The nanobody covers a mostly helical face of its target, where acidic and basic side chains sit close together with an oily methionine among them. The target is tetratricopeptide repeat protein 39A from Autobranchia, and the sequence shown may be one domain of it. Tetratricopeptide repeats are pairs of helices that often serve as docking surfaces for other proteins. Everything below is computed rather than measured: both the structures and the verdicts on binding come from modelled complexes.

Target sequence: MKKKPPTQEYCRLLTLELIFLWHAFPTCTLEELRPYLDVCDMQTDPKVFHLKCLLEGSIFKELGETQMAIQCLDESIARHHGLKEDYHVPAFAQFELASVYMRDPQME

Starting nanobody sequence: QVQLQESGGGLVQAGGSLRLSCAVSGITVSNAGIYWYRQAPGKQRELVAIILRDGRSVYADSAKGRFTISRDNTKNTVYLQMDNLKPEDTAVYYCNASPNLQQYWGQGTQVTVSS

Folding the sequences together gives this model.
Amino acid sequence: MKKKPPTQEYCRLLTLELIFLWHAFPTCTLEELRPYLDVCDMQTDPKVFHLKCLLEGSIFKELGETQMAIQCLDESIARHHGLKEDYHVPAFAQFELASVYMRDPQME
Amino acid sequence: QVQLQESGGGLVQAGGSLRLSCAVSGITVSNAGIYWYRQAPGKQRELVAIILRDGRSVYADSAKGRFTISRDNTKNTVYLQMDNLKPEDTAVYYCNASPNLQQYWGQGTQVTVSS
Repeated sequence: MKKKPPTQEYCRLLTLELIFLWHAFPTCTLEELRPYLDVCDMQTDPKVFHLKCLLEGSIFKELGETQMAIQCLDESIARHHGLKEDYHVPAFAQFELASVYMRDPQME
Repeated sequence: QVQLQESGGGLVQAGGSLRLSCAVSGITVSNAGIYWYRQAPGKQRELVAIILRDGRSVYADSAKGRFTISRDNTKNTVYLQMDNLKPEDTAVYYCNASPNLQQYWGQGTQVTVSS
């Protein structure tokens, strides 16, 4: 996949990724997490959906929306299949999934 | 100006059904994610269902299998079909949209489920 020039929407997604990598989501209030979810939702380019779904899933995890988090994180892994870059995305998605299952042992 | 208006709430017996509507104006409904929340007395507002711009629908555990979110682009409206209603579904239901990262809320519609 060729790299493309960043759009404003993609730059917002990359900024959100940095916030995620800094482990900031667990410290966010509900009010702070909602705009982050909106940044993910505004993405329309399927080439970034593996990253979008990772970030959405992590946000739903922190909102306590367990099933929505699992669905998004599974989608992130599935969307990365066949990509030759961003290998950190499915790795983080697996870590986030493990975190979700540990918070809700009934999902085990 | 973006505006959301909920309707379709009311009193229903347990096991019954209701269809909530969220009429959207000021934007095209498919250009924003639409969120259904509910808030029961004495409880925190909770997310019930989402329809994202790309058409994916995601449900809270309490709603999965019973509630269906859908979108009618010709009426610029989002629906929440609620089946097999239970007394614990009693709440004020709100729709919400965040076009361009600014949140808009409706006034809410009361759903009361009697046993």

Residues are numbered sequentially along each chain, not by an antibody scheme. In the starting model, the first binding loop (CDR1) places Gly33 and Tyr35 near the target's Asp41 and Asp38. The second (CDR2) brings Leu52 and Arg53 to Asp41, and Arg56 to Glu56, an oppositely charged partner. The third (CDR3) uses Asn96, Ser98 and Gln103 to hydrogen-bond with the target's Arg34, while Leu101 rests against Arg12, Asp38 and Met42. Framework Tyr37 also bonds to Arg34.

Each step below makes two swaps in the parent sequence, meaning the best design so far. Because the swaps arrive in pairs, an outcome belongs to the pair.

## Step 1: Arg53→Lys/Arg56→Asp

The outcome of Arg53→Lys/Arg56→Asp for engagement of the target is predicted to be a loss, so the parent sequence stays as it is. Both positions lie in CDR2. In the parent, the backbone of Arg53 hydrogen-bonds to the target's Asp41, and its side chain bonds to the backbone of Met42. Arg56 forms a salt bridge with the target's Glu56. With the swaps, the model gives no placement reliable enough to read new contacts. A likely factor is charge: Asp56 would set a negative group near Glu56, where the parent has a positive one.

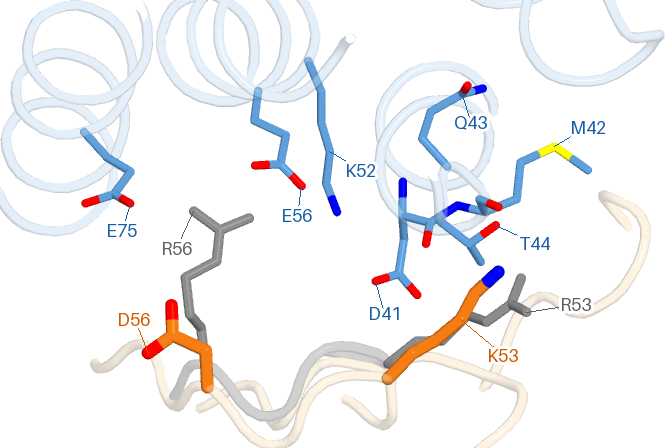
Arg53→Lys/Arg56→Asp laid onto the earlier design's pose, with the old side chains gray, the new ones orange and target residues including Asp41, Met42 and Glu56 blue. Dashes in these pictures mark polar contacts in a single prediction; a bond that most other predictions lack is treated as absent in the text.

## Step 2: Asp54→Phe/Ser57→Lys

Asp54→Phe/Ser57→Lys is likely, relative to the parent sequence, detrimental to binding the target, and it is not carried forward. Neither original CDR2 residue has a steady contact with the target. Phe54 only grazes the target's Asp41, Gln43 and Lys52, and Lys57 still finds no partner. Elsewhere, the binder's Tyr35 now rests on Asp38, and its Arg56 pairs with Glu75. Those gains do not explain a poorer result. One possibility is that a large aromatic ring earns little among such polar neighbours.

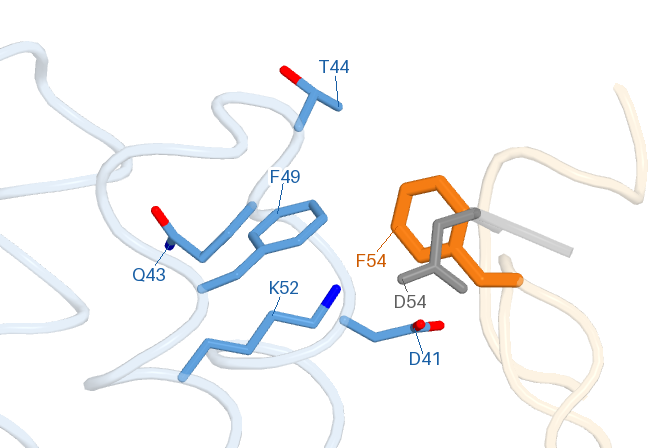
The Asp54→Phe swap, with the target's Asp41, Gln43, Thr44, Phe49 and Lys52.

## Step 3: Leu52→Ile/Arg56→Trp

Placed in the parent sequence, Leu52→Ile/Arg56→Trp is predicted to shift binding to the target strongly in the unfavorable direction. The parent is kept. Its Leu52 lies against the target's Asp41, and its Arg56 pairs with Glu56. The model of the variant is too uncertain to show what replaces either contact. Trp56 is bulky and uncharged, so it is probably a poor stand-in for Arg beside an acid. Leu52→Ile is a much milder change, but its share of the loss cannot be separated.

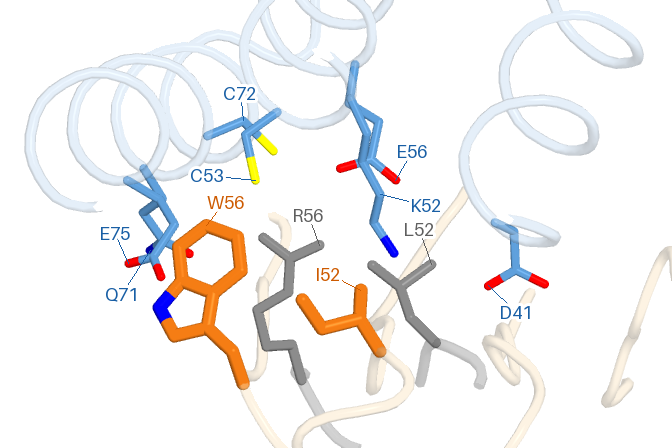
Leu52→Ile/Arg56→Trp, with target residues including Asp41, Glu56, Gln71 and Glu75.

## Step 4: Leu52→Lys/Arg56→Asn

The binder with Leu52→Lys/Arg56→Asn is a predicted stronger hit than the parent sequence, and it becomes the new parent. Leu52 had rested on the target's Asp41, whereas Lys52 forms a salt bridge with Glu56. That acid was previously paired with the binder's Arg56, whose replacement, Asn56, makes only slight contact with Glu75. Val58 now packs against Gln71 and Asp61 against Gln67, while Tyr35 loses its hydrogen bond to Asp38. A plausible reading is that the pair works because a positive charge still answers Glu56, now supplied from position 52.

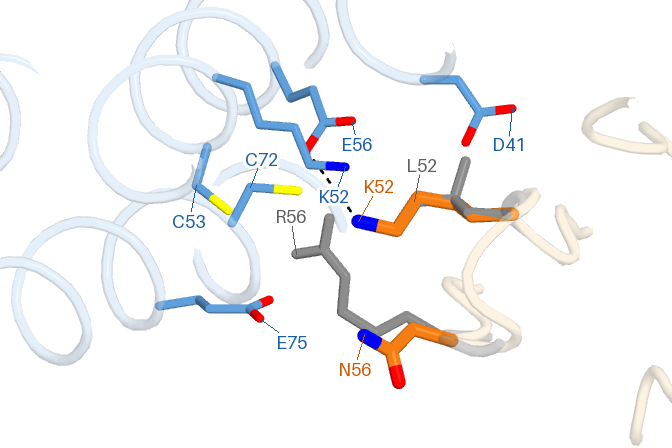
Leu52→Lys/Arg56→Asn, with target residues including Asp41, Lys52, Glu56 and Glu75.

## Step 5: Ser57→Arg/Tyr59→Thr

The outcome of Ser57→Arg/Tyr59→Thr for engagement of the target is predicted to be a large loss, and the parent sequence is retained. In that parent, the backbone of Ser57 hydrogen-bonds to the target's Gln71, and Tyr59 lightly touches Gln67 and Met68. Neither replacement holds a steady contact. The binder also shifts: Leu47 and Ile50 come away from Met68, and Asp54 loses its salt bridge with the target's Lys52. Tyr37 gains contact with Leu30, but Asp61 ends up near Glu65, a like charge. Thr is much smaller than Tyr, which may leave the area around Met68 poorly covered.

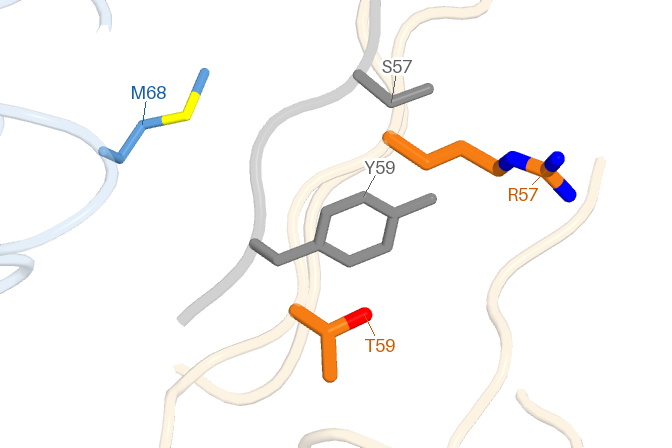
Ser57→Arg/Tyr59→Thr, with the target's Met68.

## Step 6: Lys52→Tyr/Val58→Asn

Lys52→Tyr/Val58→Asn is likely, relative to the parent sequence, detrimental to binding the target, so it is set aside. Tyr52 replaces the Lys52 salt bridge to the target's Glu56 with a hydrogen bond, and it also rests on Asp41 and Glu56. Asn58 keeps contact with Met68 but loses Gln71. Arg53 gains a salt bridge with Asp41, while Asp54 gives up its own with the target's Lys52. Leu101 trades Asp38 for Val39. Polar Asn is probably a weaker partner for oily Met68 than Val is.

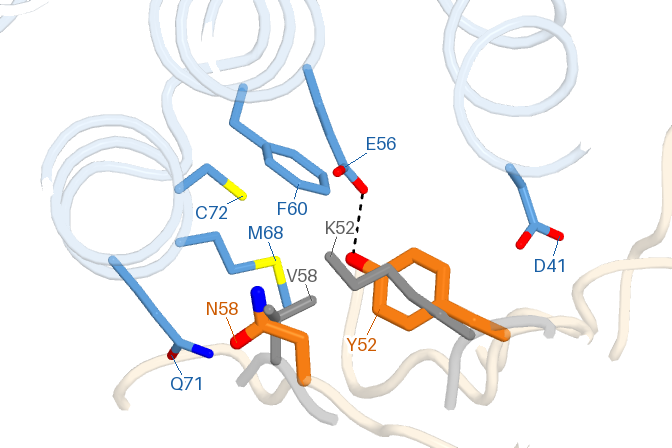
Lys52→Tyr/Val58→Asn, with target residues including Asp41, Glu56, Phe60, Met68 and Gln71.

## Step 7: Arg53→Ile/Leu101→Phe

Placed in the parent sequence, Arg53→Ile/Leu101→Phe is predicted to shift binding to the target strongly in the unfavorable direction, and the parent stands. There, the backbone of Arg53 hydrogen-bonds to the target's Asp41 while the residue packs against it. In CDR3, Leu101 covers Asp38 and Met42. The variant's modelled complex is too unsettled to reveal any new contacts. Phe is larger than Leu, and it may not fit the space that Leu101 occupies.

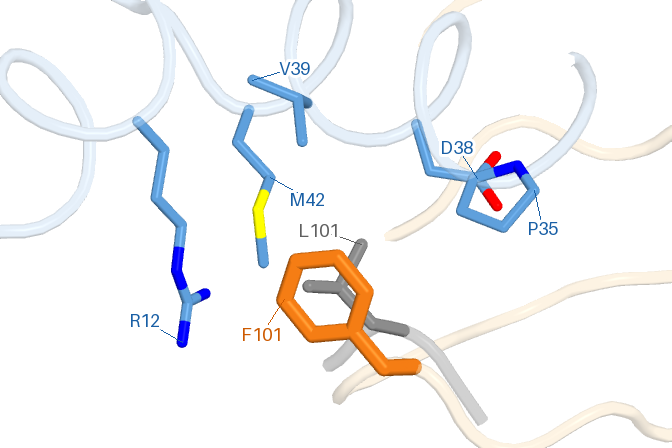
The Leu101→Phe swap laid onto the earlier design's pose, with the target's Arg12, Pro35, Asp38, Val39 and Met42.

## Step 8: Arg53→Lys/Asn96→Gly

The binder with Arg53→Lys/Asn96→Gly is a predicted much weaker hit than the parent sequence, which remains in place. Arg53 is the residue held at the target's Asp41, and Asn96, in CDR3, hydrogen-bonds to Arg34. No dependable arrangement emerges for the variant. Gly has no side chain with which to replace the Asn96 bond, a likely contributor. Lys keeps the positive charge of Arg53, yet the pair still fares badly.

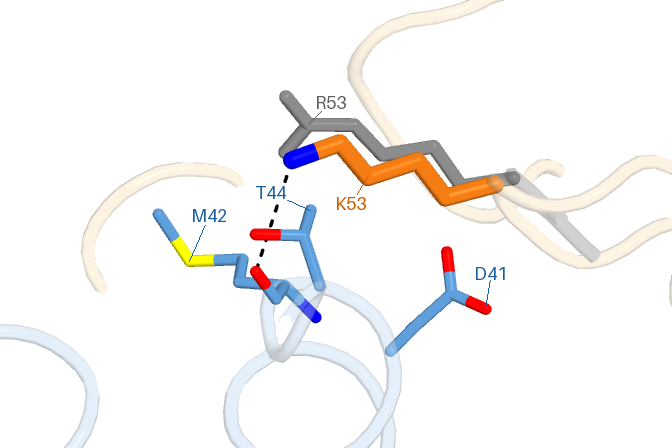
The Arg53→Lys swap, with the target's Asp41, Met42 and Thr44.

## Step 9: Asp54→Gln/Tyr59→Phe

The outcome of Asp54→Gln/Tyr59→Phe for engagement of the target is predicted to be a loss, and neither swap is carried forward. In the parent, Asp54 forms a salt bridge with the target's Lys52. Gln54 lies against Phe49 instead. At position 59, the light touches on Gln67 and Met68 give way to a backbone hydrogen bond to Gln71, and Leu101 gains contact with Val39. Neutral Gln cannot match the charge of Lys52, which may cost more than the new contacts return.

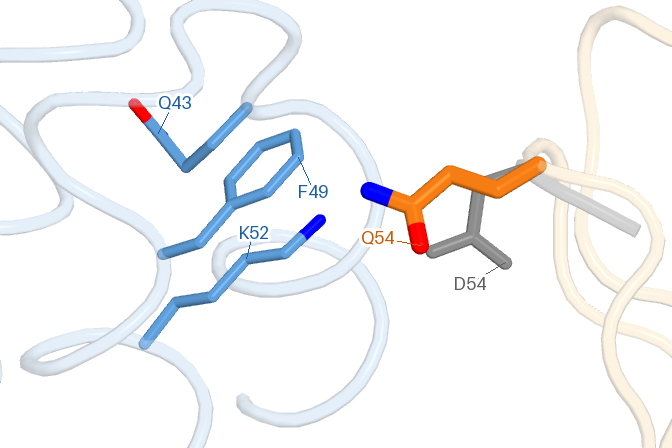
The Asp54→Gln swap, with the target's Gln43, Phe49 and Lys52.

## Step 10: Val58→Ala/Ser98→Glu

Val58→Ala/Ser98→Glu is likely, relative to the parent sequence, strongly detrimental to binding the target, and the parent is unchanged. The binder now sits differently on the target. Val58 had packed on Met68 and Gln71, but Ala58 has no steady contact. Ser98 had hydrogen-bonded to Asp38, while Glu98 only skims Asp41. The added negative charge is probably unwelcome in a region that already holds these two acids.

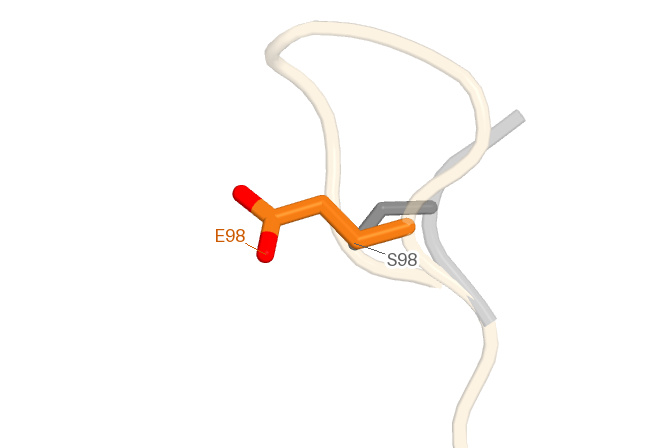
The Ser98→Glu swap, with the old binder laid onto the new pose and no target residue close enough to be drawn.

## Step 11: Arg53→Ile/Asp54→Thr

Placed in the parent sequence, Arg53→Ile/Asp54→Thr is predicted to shift binding to the target strongly in the unfavorable direction, so the parent is kept. Ile53 rests on the target's Asp38 and Asp41 but lacks the backbone hydrogen bond that Arg53 made to Asp41. Thr54 comes only lightly near Asp41 and Thr44. As the binder shifts, Gly33 loses its bond to Asp41, Tyr37 its bond to Arg34, and Ile50 its contact with Met68. In partial return, the binder's Lys52 meets Asp41, and Ser98 meets Arg34 and Pro35. Uncharged Thr cannot replace the salt bridge from Asp54 to the target's Lys52, which probably contributes.

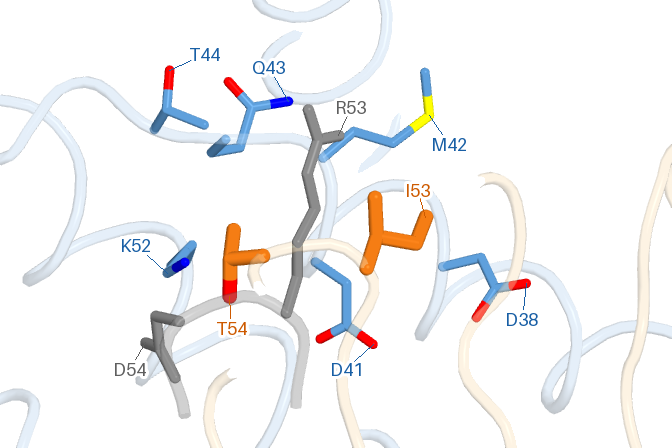
Arg53→Ile/Asp54→Thr, with target residues including Asp38, Asp41, Thr44 and Lys52.

## Step 12: Tyr35→Asn/Asn96→Asp

The binder with Tyr35→Asn/Asn96→Asp is a predicted much weaker hit than the parent sequence, which is retained. Tyr35, in CDR1, packs against the target's Arg34 and Leu37, and Asn96 hydrogen-bonds to the same Arg34. The variant's contacts cannot be read with any assurance. Asn is smaller than Tyr and has no ring, so it likely covers Arg34 and Leu37 less well. On charge alone, Asp96 might seem suited to Arg34, but the pair gives no sign of a benefit.

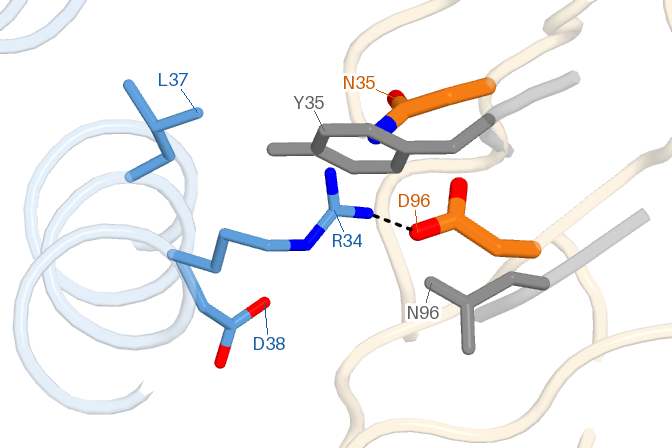
Tyr35→Asn/Asn96→Asp, with the target's Arg34, Leu37 and Asp38.

## Step 13: Lys52→Leu/Val58→Leu

The outcome of Lys52→Leu/Val58→Leu for engagement of the target is predicted to be an improvement, and the pair enters the parent sequence. Leu52 returns to the target's Asp41, giving up the Lys52 salt bridge with Glu56. Val58 had touched Met68 and Gln71, whereas Leu58 packs on Phe60, Met68, Gln71 and Cys72. The larger oily side chain probably suits Phe60 and Met68 better, which may outweigh the lost salt bridge.

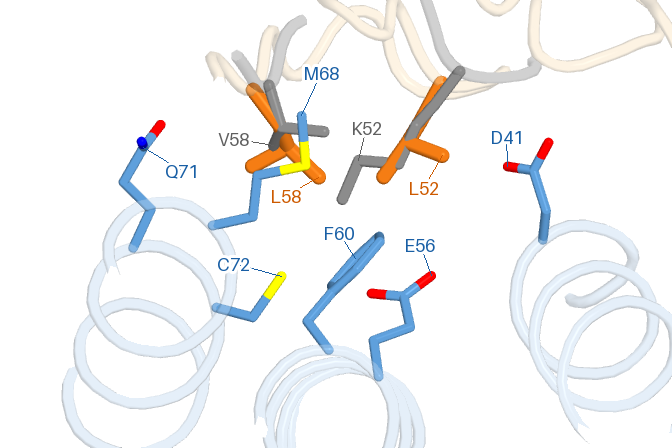
Lys52→Leu/Val58→Leu, with target residues including Asp41, Glu56, Phe60, Met68 and Cys72.

## Step 14: Tyr35→Phe/Tyr59→Glu

Tyr35→Phe/Tyr59→Glu is likely, relative to the parent sequence, strongly detrimental to binding the target, and it is not adopted. In the parent, Tyr35 packs on the target's Arg34, and Tyr59 lightly touches Gln67, Met68 and Gln71. The variant yields no trustworthy interface. Phe35 keeps the aromatic ring and loses only the hydroxyl, while Glu59 replaces a ring with a charge. That charge is probably a poor match for Met68, though the two swaps cannot be told apart.

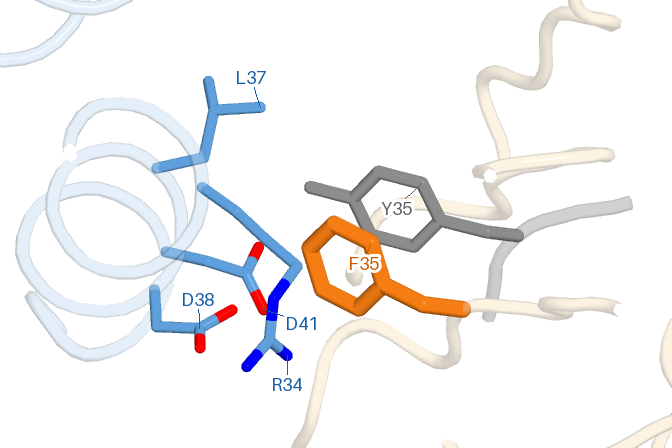
The Tyr35→Phe swap, with the target's Arg34, Leu37, Asp38 and Asp41.

## Step 15: Tyr35→Asp/Asn96→Asp

Placed in the parent sequence, Tyr35→Asp/Asn96→Asp is predicted to shift binding to the target strongly in the unfavorable direction, and the parent carries on unchanged. Its Tyr35 packs on the target's Arg34, to which Asn96 hydrogen-bonds. Again, the modelled complex is too uncertain for new contacts to be assigned. Asp35 gives up the broad aromatic surface of Tyr, a likely cost. Two acids near a basic residue do not rescue the design.

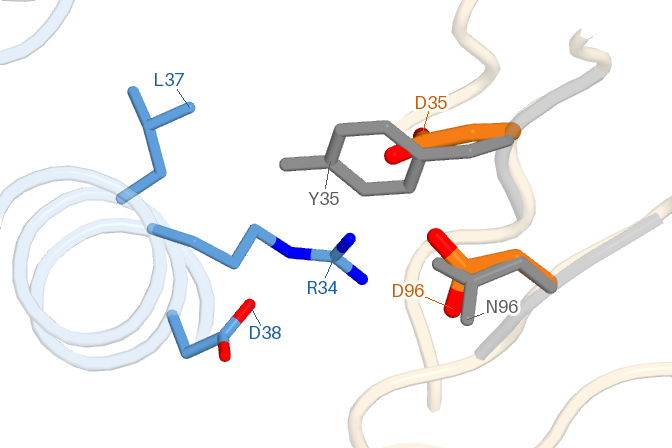
Tyr35→Asp/Asn96→Asp laid onto the earlier design's pose, with the target's Arg34, Leu37 and Asp38.

## Step 16: Asp54→Glu/Asn56→Arg

The binder with Asp54→Glu/Asn56→Arg is a predicted stronger hit than the parent sequence, and it takes over as parent. Glu54 keeps the salt bridge to the target's Lys52 and the contact with Phe49, and it now packs on Lys52 too. Asn56 had barely met Glu75. Arg56 packs on that residue and forms a salt bridge with Glu56. There are drawbacks, since Glu54 lies near Glu56 and Arg56 near Lys52, each pair alike in charge. The opposite-charge pairings probably outweigh them.

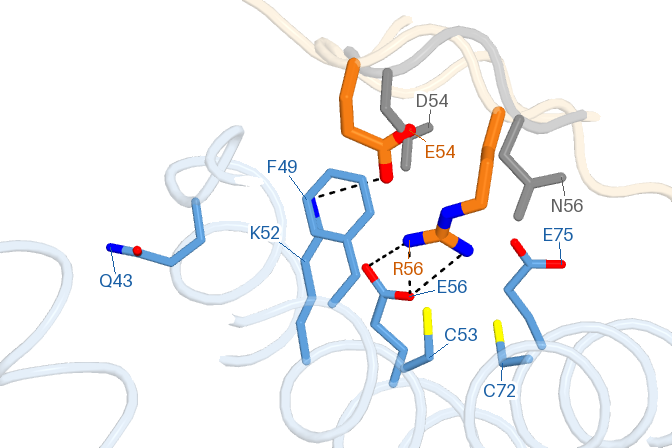
Asp54→Glu/Asn56→Arg, with target residues including Phe49, Lys52, Glu56 and Glu75.

## Step 17: Arg53→Ser/Leu58→Asn

The outcome of Arg53→Ser/Leu58→Asn for engagement of the target is predicted to be a large loss, and the parent sequence stands. Arg53 packs on the target's Asp41 and Met42 and makes its backbone hydrogen bond to Asp41. Leu58 covers Phe60, Met68, Gln71 and Cys72. With both replaced, the model offers no clear interface. Polar Asn is probably a poor substitute for Leu against Phe60 and Met68, but the part played by Ser53 remains unknown.

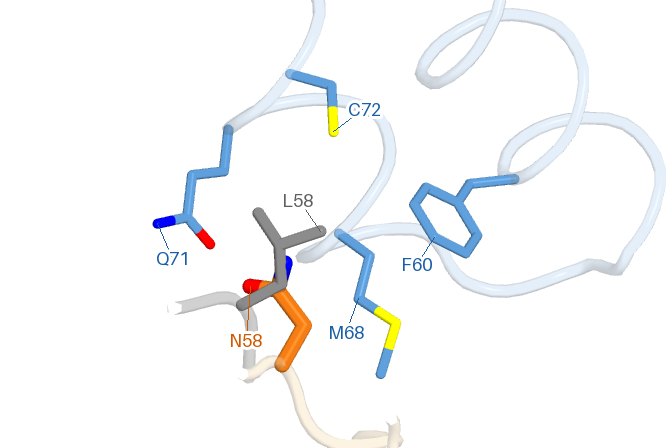
The Leu58→Asn swap, with the target's Phe60, Met68, Gln71 and Cys72.

## What this target wants from a binder

The best design is the parent sequence that emerges from Step 16, predicted to bind far better than the starting nanobody. Positions 52 and 56 have returned to their original Leu and Arg, so it differs from the start only by Asp54→Glu and Val58→Leu.

Final nanobody sequence: QVQLQESGGGLVQAGGSLRLSCAVSGITVSNAGIYWYRQAPGKQRELVAIILREGRSLYADSAKGRFTISRDNTKNTVYLQMDNLKPEDTAVYYCNASPNLQQYWGQGTQVTVSS

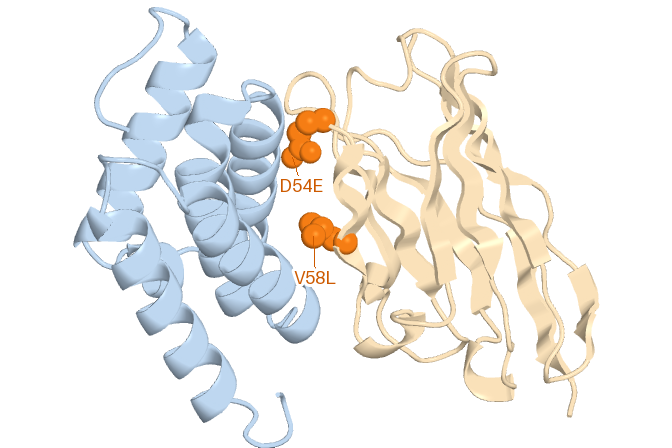
The whole final complex, with the target pale blue, the binder pale orange and the side chains that differ from the start shown as orange spheres.

The predictions favor a CDR2 that answers both the charged and the oily parts of this surface. Position 58 wants an oily side chain: Leu appears in the best design, while pairs that bring in Asn or Ala fare worse. Position 54 wants an acid to face the target's Lys52, with Glu favored in its pairing and Phe, Gln and Thr all found in losing pairs. At position 56, Arg can pair with Glu56. Asn is tolerated when Lys52 supplies the positive charge, but Asp and Trp appear only in losses. Position 52 accepts Leu or Lys, depending on its companions.

Arg53 is best left alone, since Lys, Ile and Ser all occur in losing pairs, although none was tried by itself. The same caution applies to Ser57 and Tyr59. In CDR1 and CDR3, the predictions favor keeping Tyr35 and Asn96 at the target's Arg34, a small polar Ser98 by Asp38, and Leu101 over Asp38 and Met42. What to avoid follows from this: extra negative charge near the target's acids, polar side chains against Phe60 and Met68, and the loss of the aromatic residue at position 35.